Engineer: The target is a HEPN domain-containing protein from Thermocladium: MVRCELEYVNAVRSKIGFDVPPIEEEGTMDEENCFAYAGIYLLGDIYVVYMKDEERVCIEEASTIDEAREVAKRFVKSIC
The starting antibody Fv, numbered sequentially along each chain, is: VH: EVQLQESGPSLVKPSQTLSLTCSVTGDSISYKAMSWIRKFPGNKLEYMGYILLLGDIFYHPSLKSRISITRDTSKNQHYLQLSSVTTEDTATYYCANYYLEYWGEGTLVTVSA VL: DIVLTQSPATLSVTPGDSVSLSCRASQSVGSYLHWYQQKSHESPRLLIKYASTLVSGIPSRFSGSGSGTDFTLSINSVETEDFGMYFCQQDYSDPPTFGGGTKLEIK

Structure prediction before any mutation:
């Protein structure tokens, strides 16, 4: 399930590290049609999917890379 | 195959603390995340709260002052405590995995004097 | 809290009929809406996830549609084992919430 509470999102981002690049990312940056972004991070042995659209920044956890990829794809598709 | 089983007392007196355990068999990392749901008489379902893989916990706002969700990952167990119960807490209590794909059998807890 | 309103509350049908169950959200939940079946004395069973994705092992007579605020669960040619309660559930926004349910019963 997706969590978009600012305090939770900021806490998880702090654990990842501000300058750490995602291991995978997906999305569009087209302001005329829609904007959706998902970046996958590894935190210990847990995957964290960082997601944003024009309105929200959200996080969903995943236990495998394939699950994380499905989370990312689903978020991007749900916005566009 | 994953199996979830709730356990605890079936009868609790008003003002006491309801304590339930969810035991998980067929271990994987994904079962570190767990949800607690209850079903009232009359078929109303309430999502009580959940604990995430990283250990962050959400509690339903109406329960936040009375609820505790914890886990012991070395035992593959999750725990629910609900304090200061009243007869309105009479329900069937379920644990379920994070995505609600696998549910325990449920346990009826009756709060009665 | 996002309120999910299910209608009708009760739906009486004959086996072989096709039916549609409605779930309406008080605000948009995108596609983060899921459908469950619960028969008497059983735990809920996930049927449809993310509005329209059929869960592995669920009969293909079940389907889901909708996005945003209006969602439909369809059962094509109801079978005797399909009678019971049906719930929608959203996890777009905390707290996750359930609809009030639709009882599918034999006519």
């Amino acid at each position: 399930m997706v969590r978009c509470e600012l305090e939770y999102v900021n806490a998880v981002r702090s654990k990842i590290g501000f300058d750490v690049p995602p291991i995978e990312e997906e999305g569009t940056m087209d302001e005329e049609n829609c904007f959706a972004y998902a970046g996958i991070y590894l935190l210990g042995d847990i995957y964290v999917v960082y997601m944003k659209d024009e309105e929200r920044v959200c996080i969903e956890e995943a236990s495998t890379i394939d699950e994380a990829r499905e989370v990312a794809k689903r978020f991007v598709k749900s916005i566009c | 195959e994953v199996q979830l089983q709730e356990s605890g007392p079936s009868l609790v007196k008003p003002s006491q603390t309801l304590s339930l355990t969810c035991s998980v068999t067929g271990d994987s990392i994904s079962y570190k995340a767990m949800s607690w749901i209850r079903k009232f008489p009359g078929n109303k379902l309430e999502y009580m709260g959940y604990i995430l893989l990283l250990g962050d916990i959400f509690y339903h706002p109406s329960l936040k002052s009375r609820i505790s969700i914890t886990r012991d990952t070395s035992k593959n167990q999750h725990y629910l405590q609900l304090s200061s119960v009243t007869t309105e807490d009479t329900a069937t209590y379920y644990c379920a995995n994070y995505y609600l794909e696998y549910w325990g059998e449920g346990t009826l807890v009756t709060v009665s004097a | 809290d996002i309120v999910l309103t299910q209608s009708p509350a009760t739906l009486s049908v004959t086996p072989g009929d096709s039916v549609s169950l409605s779930c309406r959200a008080s605000q948009s939940v995108g596609s983060y809406l899921h459908w469950y079946q619960q028969k008497s004395h059983e735990s809920p069973r996930l049927l449809i996830k993310y509005a329209s994705t059929l869960v592995s092992g669920i009969p293909s007579r079940f389907s889901g549609s909708g996005s945003g605020t209006d969602f439909t669960l369809s059962i094509n040619s109801v079978e005797t084992e399909d009678f019971g309660m049906y719930f929608c559930q959203q996890d777009y926004s905390d707290p996750p919430t359930f609809g009030g349910g639709t009882k599918l019963e034999i006519k």

Analyst: All structures and outcomes here are computed predictions, with nothing measured in an experiment.

Engineer: What happens with HC Leu52His/Tyr99Lys?

Analyst: That candidate is a far poorer predicted binder. HC Leu52 rests against target Tyr8 and Glu61, while HC Tyr99 hydrogen-bonds to target Glu67 and the Glu61 backbone. The variant has no reliable placement on the target, and either substitution could be responsible.

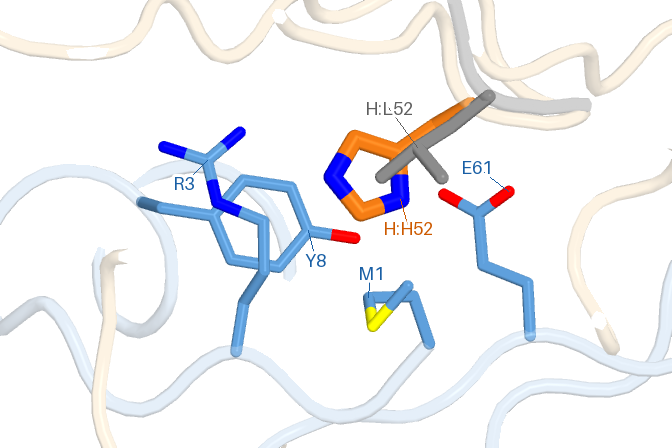
HC Leu52His beside target Tyr8 and Glu61, with the old side chain gray, the new one orange and target residues blue. Each close-up shows one of several predicted models, with close polar atoms joined by dashes; the text follows the consensus of the predictions, so the two can differ.

Engineer: How about LC Ser31Asn?

Analyst: It is predicted to be harmless, with no gain. The CDR-L1 serine grazes target Ser78, and asparagine only brushes Ser78 and Arg74, so this position seems peripheral. The starting sequence remains the working design.

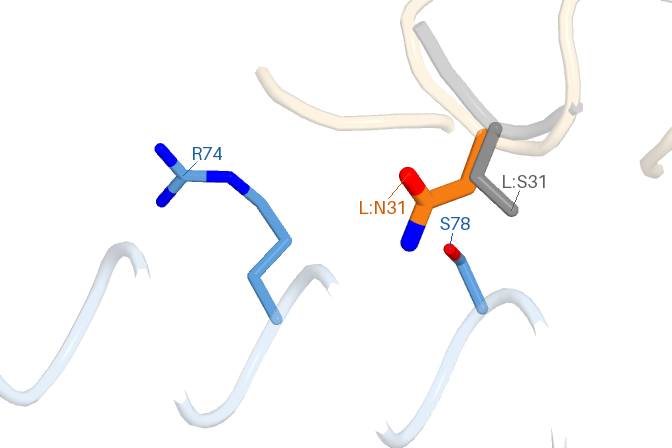
LC Ser31Asn near target Arg74 and Ser78.

Engineer: And HC Ile29Val/Asp56Trp?

Analyst: The pair is predicted to diminish binding. The shorter valine loses isoleucine's contact with target Ser63. Tryptophan keeps aspartate's contact with target Tyr8 and adds Ala11, but that extra surface may not repay the lost contact or the lost charge.

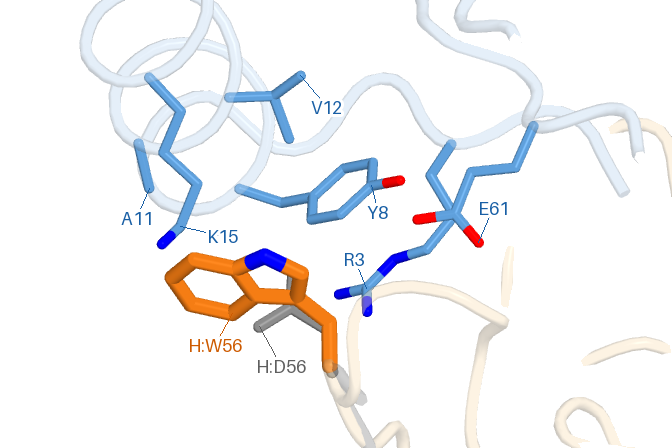
HC Asp56Trp near target Tyr8, Ala11 and Lys15.

Engineer: What does HC Asp56Lys do alone?

Analyst: It is predicted to be very harmful, leaving no dependable model of the complex. This CDR-H2 aspartate lies against target Tyr8, with Arg3 and Lys15 in the vicinity. Reversing its charge plausibly repels those basic residues.

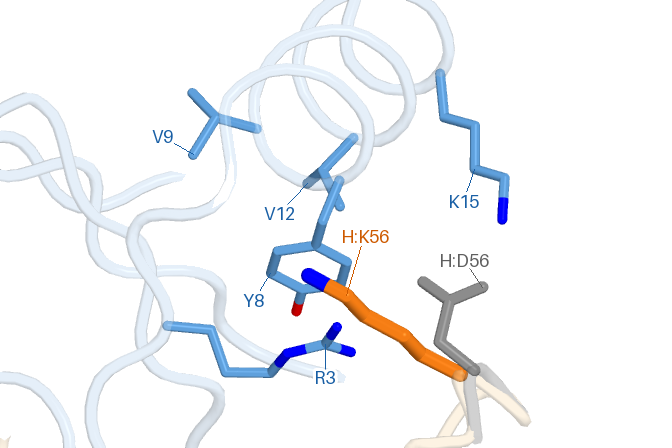
HC Asp56Lys laid onto the earlier design's pose, near target Arg3, Tyr8 and Lys15.

Engineer: Where does HC Ser35Leu/Leu53Asn land?

Analyst: Predicted binding is about unchanged, so neither is kept. HC Leu35 presses against target Met1, which serine only skimmed. HC Asn53 gives up leucine's contacts with target Ala62 and Ser63, but keeps Ile46 and the backbone hydrogen bond to Glu61, adding another bond to that glutamate. Elsewhere, HC Asp56 gains a salt bridge to target Lys15, and HC Tyr47 leaves Met1. Gains and losses may cancel.

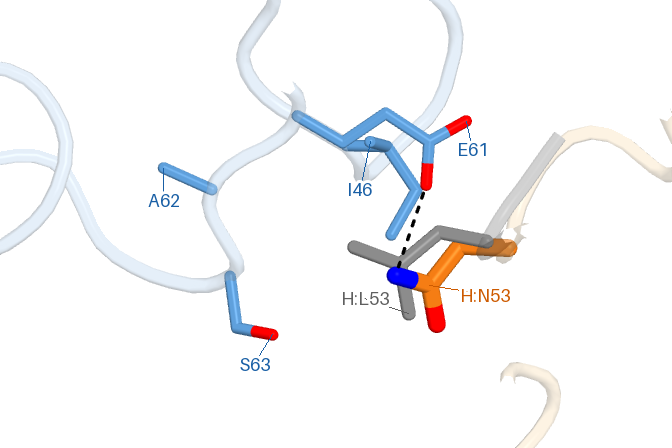
HC Leu53Asn beside target Ile46, Glu61, Ala62 and Ser63.

Engineer: What about HC Asp56Glu with LC Pro96Val?

Analyst: Together they are predicted to diminish binding sharply, and the pose becomes uncertain. Glutamate keeps the charge but lengthens the side chain next to target Tyr8. LC Pro96 hardly reaches target Met1, though it may shape CDR-L3. Their effects cannot be separated.

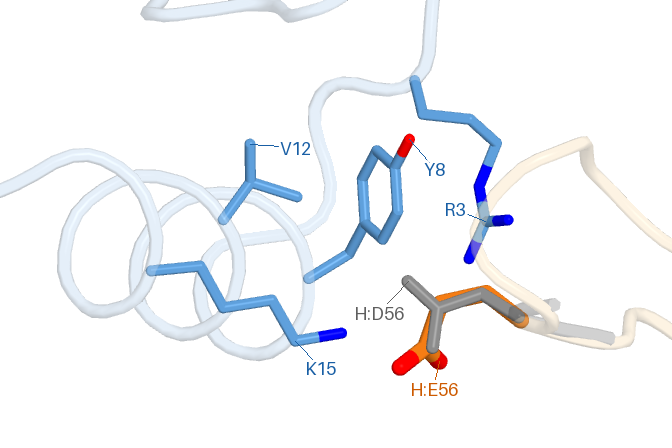
HC Asp56Glu near target Arg3, Tyr8 and Lys15.

Engineer: How does HC Ser30Leu/Leu52Phe fare?

Analyst: It is a much poorer predicted binder, with no trustworthy pose. HC Ser30 only grazes target Ser63, whereas HC Leu52 sits against target Tyr8 and Glu61. A ring may crowd that spot, as histidine might have, but both came with another substitution.

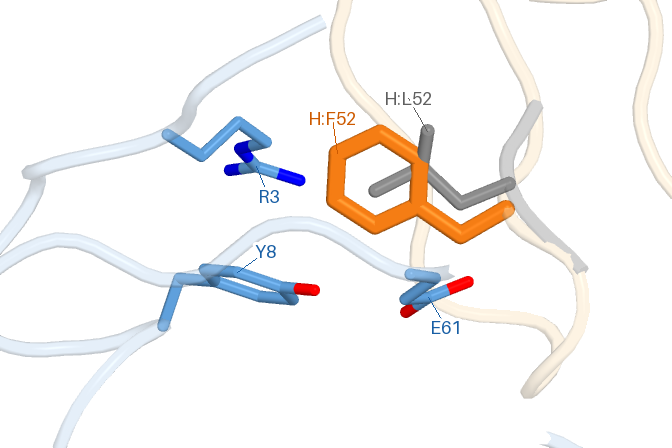
HC Leu52Phe beside target Arg3, Tyr8 and Glu61.

Engineer: And LC Tyr92Leu?

Analyst: This one is predicted to be harmless, though it is not adopted. The CDR-L3 tyrosine lies against target Arg56 and hydrogen-bonds to it through backbone and side chain. Leucine merely brushes Arg56 and Val2, suggesting that those bonds contribute little overall.

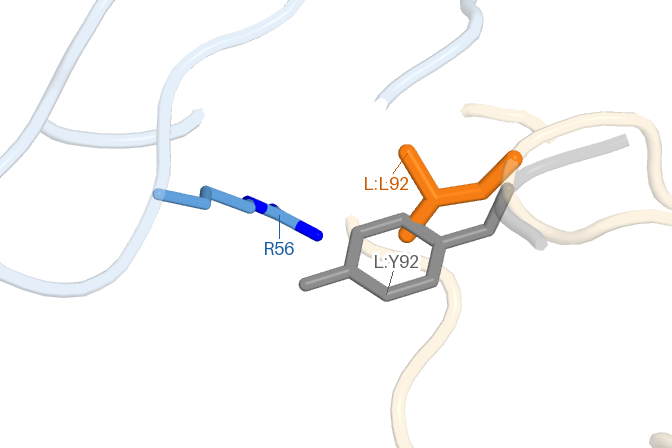
LC Tyr92Leu beside target Arg56.

Engineer: What comes of HC Tyr50Arg with LC Ser31Tyr?

Analyst: The combination is predicted to be severely harmful, and no convincing pose emerges. HC Tyr50 contacts target Met1 and Arg3 and hydrogen-bonds to the latter, so arginine could put two positive charges together. The bulky tyrosine at the peripheral LC site may contribute too.

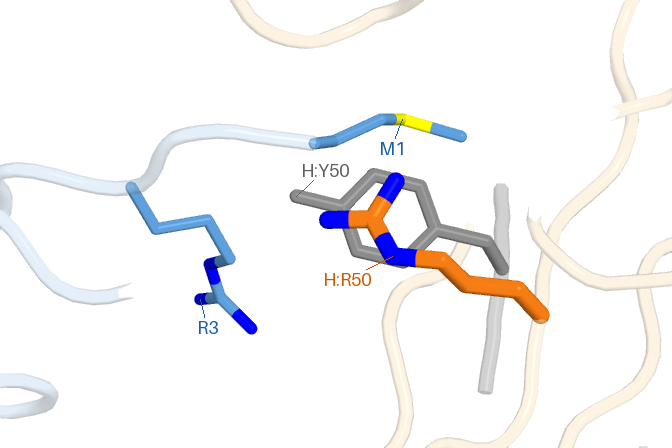
HC Tyr50Arg beside target Met1 and Arg3.

Engineer: What about LC Asp91Leu?

Analyst: Predicted binding is greatly diminished, and the placement is unreliable. This CDR-L3 aspartate sits against target Met1. Leucine might seem a natural partner for methionine, so that contact does not explain the loss. Perhaps the carboxylate favors the target's amino terminus or supports its own loop.

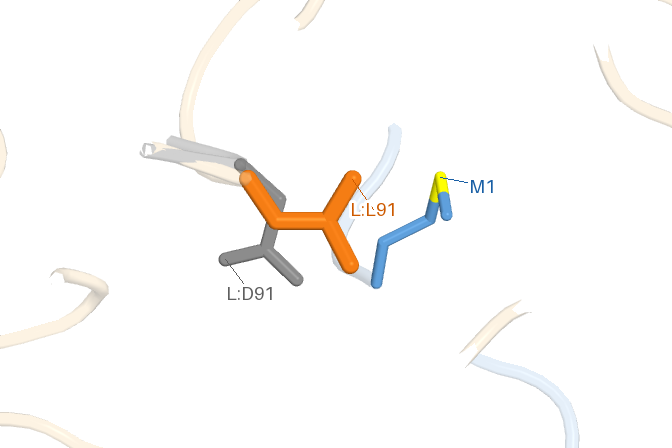
LC Asp91Leu laid onto the earlier design's pose, beside target Met1.

Engineer: How does HC Ile29Lys/Leu52Gly compare?

Analyst: It is a poorer predicted binder, without a well-defined pose. Lysine puts a charge where isoleucine met target Ser63, and glycine removes the side chain that met target Tyr8 and Glu61. Either could loosen the fit. The working design is still the starting one.

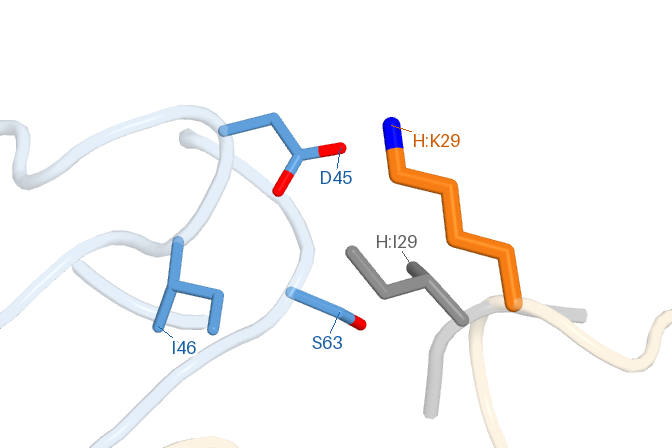
HC Ile29Lys near target Asp45, Ile46 and Ser63.

Engineer: And HC Tyr50Phe/Tyr98Gln?

Analyst: This pair is predicted to boost binding and becomes the working design. HC Phe50 still contacts target Met1 and Arg3 but lacks the hydrogen bond to Arg3. In CDR-H3, Tyr98 lay against Met1 and bonded to its backbone, while glutamine only lightly touches Met1 and target Glu61. These lost contacts do not explain the gain.

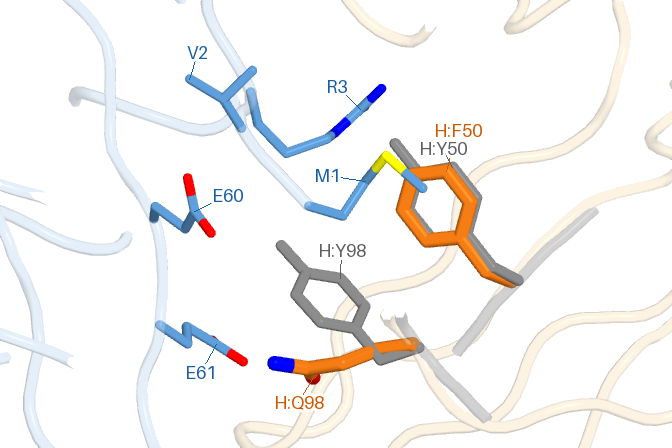
HC Tyr50Phe/Tyr98Gln near target Met1, Arg3 and Glu61.

Engineer: From there, what does HC Leu52Asn/Leu53Phe do?

Analyst: It is predicted to be neutral and is not carried forward. HC Asn52 loses leucine's contact with target Arg3 but stays against Tyr8 and Glu61, now hydrogen-bonding to both. HC Phe53 retains target Ile46 and Glu61 but loses Ala62 and Ser63. HC Phe50 shifts from Met1 and Arg3 to Tyr8, and HC Leu54 loses its backbone bond to Glu61. The new bonds may offset these losses.

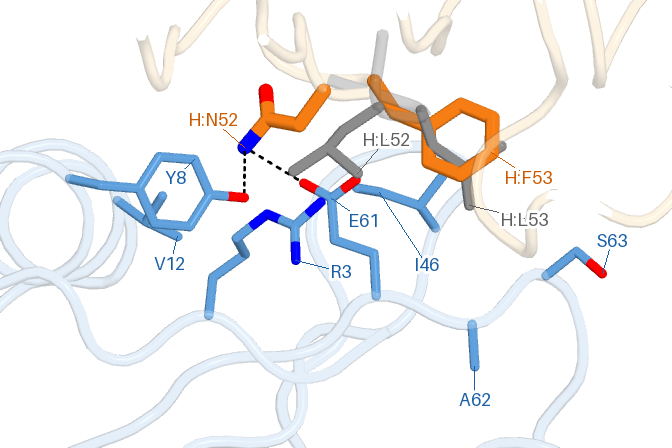
HC Leu52Asn/Leu53Phe near target Tyr8, Ile46 and Glu61.

Engineer: What about the reversion HC Phe50Tyr?

Analyst: That gives a better predicted binder and a new working design. The ring keeps its contacts with target Met1 and Arg3, the hydroxyl restores the hydrogen bond to Arg3, and HC Leu52 now reaches Met1. Only HC Tyr98Gln separates this sequence from the start, so the earlier gain can be assigned to glutamine. Here it hydrogen-bonds to the backbone of target Glu61, which may be its advantage.

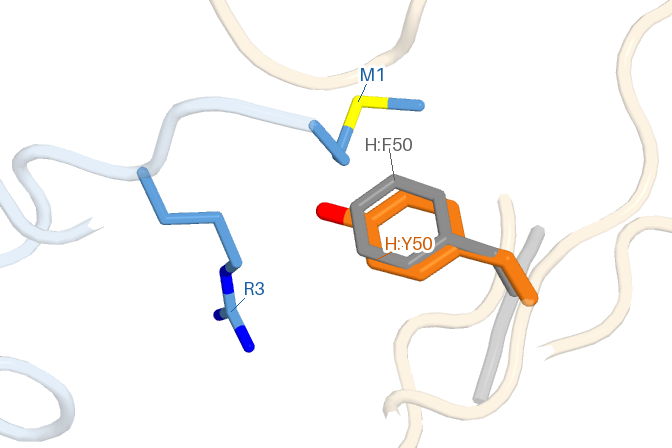
HC Phe50Tyr beside target Met1 and Arg3.

Engineer: How does HC Leu53Asp fare?

Analyst: It is predicted to be highly harmful, with no credible pose. Leucine covers target Ile46, Glu61, Ala62 and Ser63. Asparagine and phenylalanine were tolerated here in paired substitutions, so the likely problem is a negative charge beside Glu61 and the hydrophobic Ile46.

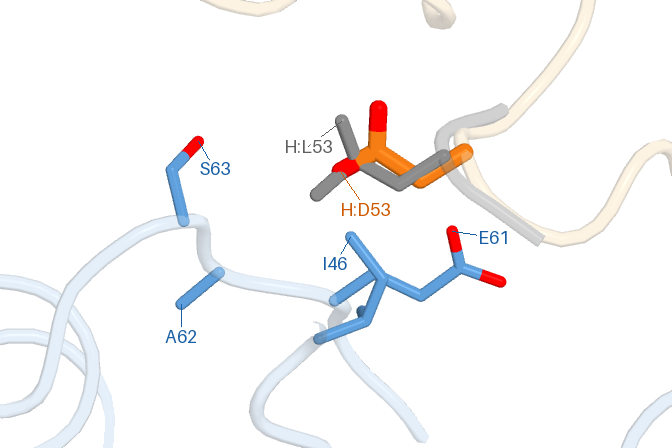
HC Leu53Asp beside target Ile46, Glu61, Ala62 and Ser63.

Engineer: And HC Leu53Arg with LC Tyr50Met?

Analyst: This candidate is a far poorer predicted binder, and its pose is unresolved. Arginine may fit badly against target Ile46 despite the neighboring Glu61. Methionine also removes the ring and hydroxyl with which LC Tyr50 engages target Arg74, so the cause is ambiguous.

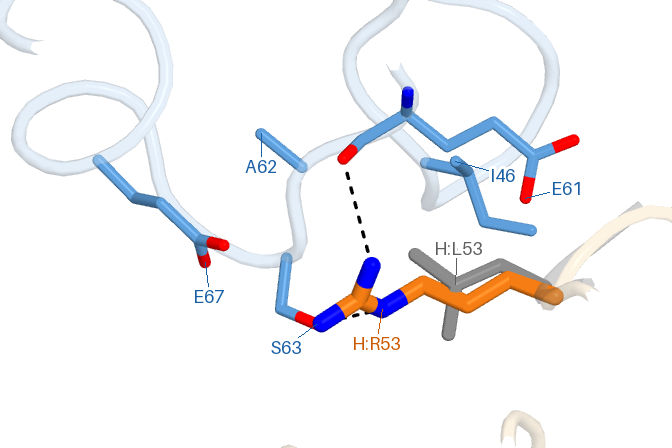
HC Leu53Arg near target Ile46, Glu61 and Glu67.

Engineer: What happens with HC Asp56Ser/Gln98Tyr?

Analyst: They are predicted to diminish binding substantially. Serine stays against target Tyr8 and gains a hydrogen bond to Arg3, but has no charge. Tyrosine trades glutamine's bond to the target Glu61 backbone for the old Met1 contacts. HC Leu52 also leaves Met1, and HC Leu54 leaves target Val12. Undoing the helpful glutamine probably accounts for some of the drop, leaving serine's share uncertain.

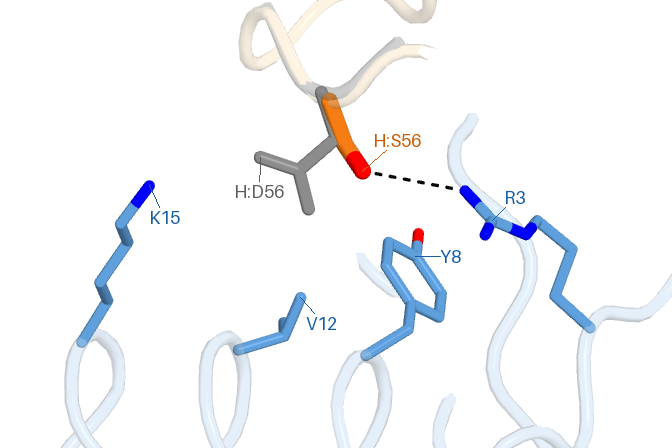
HC Asp56Ser near target Arg3, Tyr8 and Lys15.

Engineer: What about LC Gly30Arg/Thr53Glu?

Analyst: The pair is predicted to be helpful and joins the working design. Neither original residue has a lasting target contact. In CDR-L1, Arg30 now forms salt bridges with target Asp53 and Glu55, and in CDR-L2, Glu53 forms one with target Arg74. These appear to outweigh the loss of LC Tyr50's hydrogen bond to Arg74 and two like-charge approaches: LC Arg30 to target Arg56, and HC Asp56 to target Glu61. Neither substitution can take sole credit.

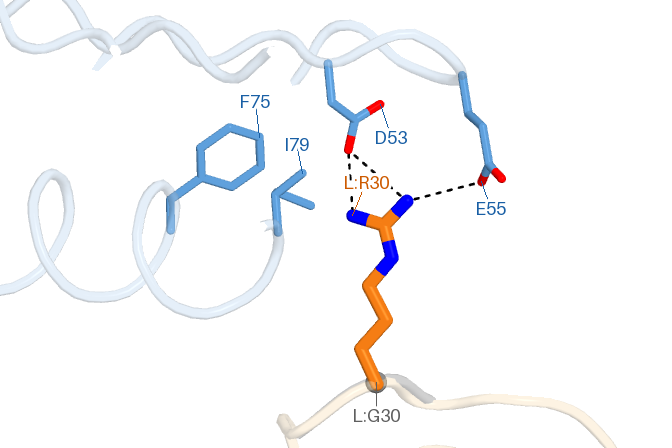
LC Gly30Arg near target Asp53 and Glu55.

Engineer: Which design is best overall?

Analyst: The one carrying HC Tyr98Gln and LC Gly30Arg/Thr53Glu, a far better predicted binder than the start, with a confidently modelled interface: VH: EVQLQESGPSLVKPSQTLSLTCSVTGDSISYKAMSWIRKFPGNKLEYMGYILLLGDIFYHPSLKSRISITRDTSKNQHYLQLSSVTTEDTATYYCANQYLEYWGEGTLVTVSA VL: DIVLTQSPATLSVTPGDSVSLSCRASQSVRSYLHWYQQKSHESPRLLIKYASELVSGIPSRFSGSGSGTDFTLSINSVETEDFGMYFCQQDYSDPPTFGGGTKLEIK

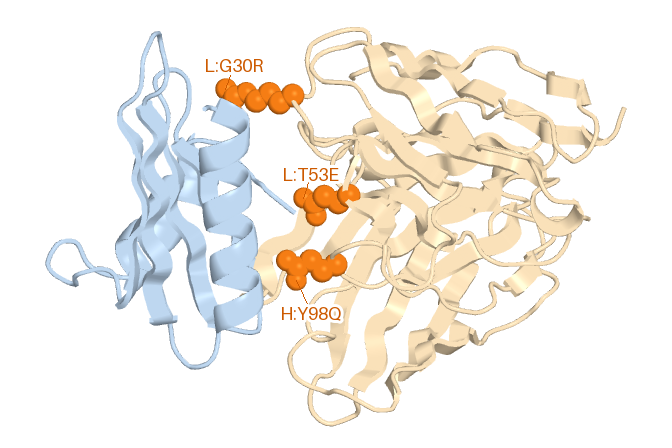
The final complex, with the target pale blue, the binder pale orange and side chains that differ from the start as orange spheres.

Engineer: So what does this target want from a binder?

Analyst: The predictions favor a largely uncharged CDR-H2 patch, with HC Leu52, Leu53 and Leu54 covering target Tyr8, Val12, Leu43, Ile46 and Glu61, and the latter two leucines bonding to Glu61 through their backbones. They prefer tyrosine at HC 50 for its hydrogen bond to target Arg3, and glutamine at HC 98, which reaches the Glu61 backbone. Aspartate is favored at HC 56, beside target Tyr8, and at LC 91, beside target Met1.

At the edges they favor complementary charges, tested only as a pair: LC Arg30 facing target Asp53 and Glu55, and LC Glu53 facing target Arg74. LC 31 and 92 look more forgiving, accepting asparagine and leucine respectively.

The clearest things to avoid are aspartate at HC 53, lysine at HC 56 and leucine at LC 91. Rings or glycine at HC 52 and arginine at HC 50 or 53 are also suspect, though that evidence comes only from paired substitutions.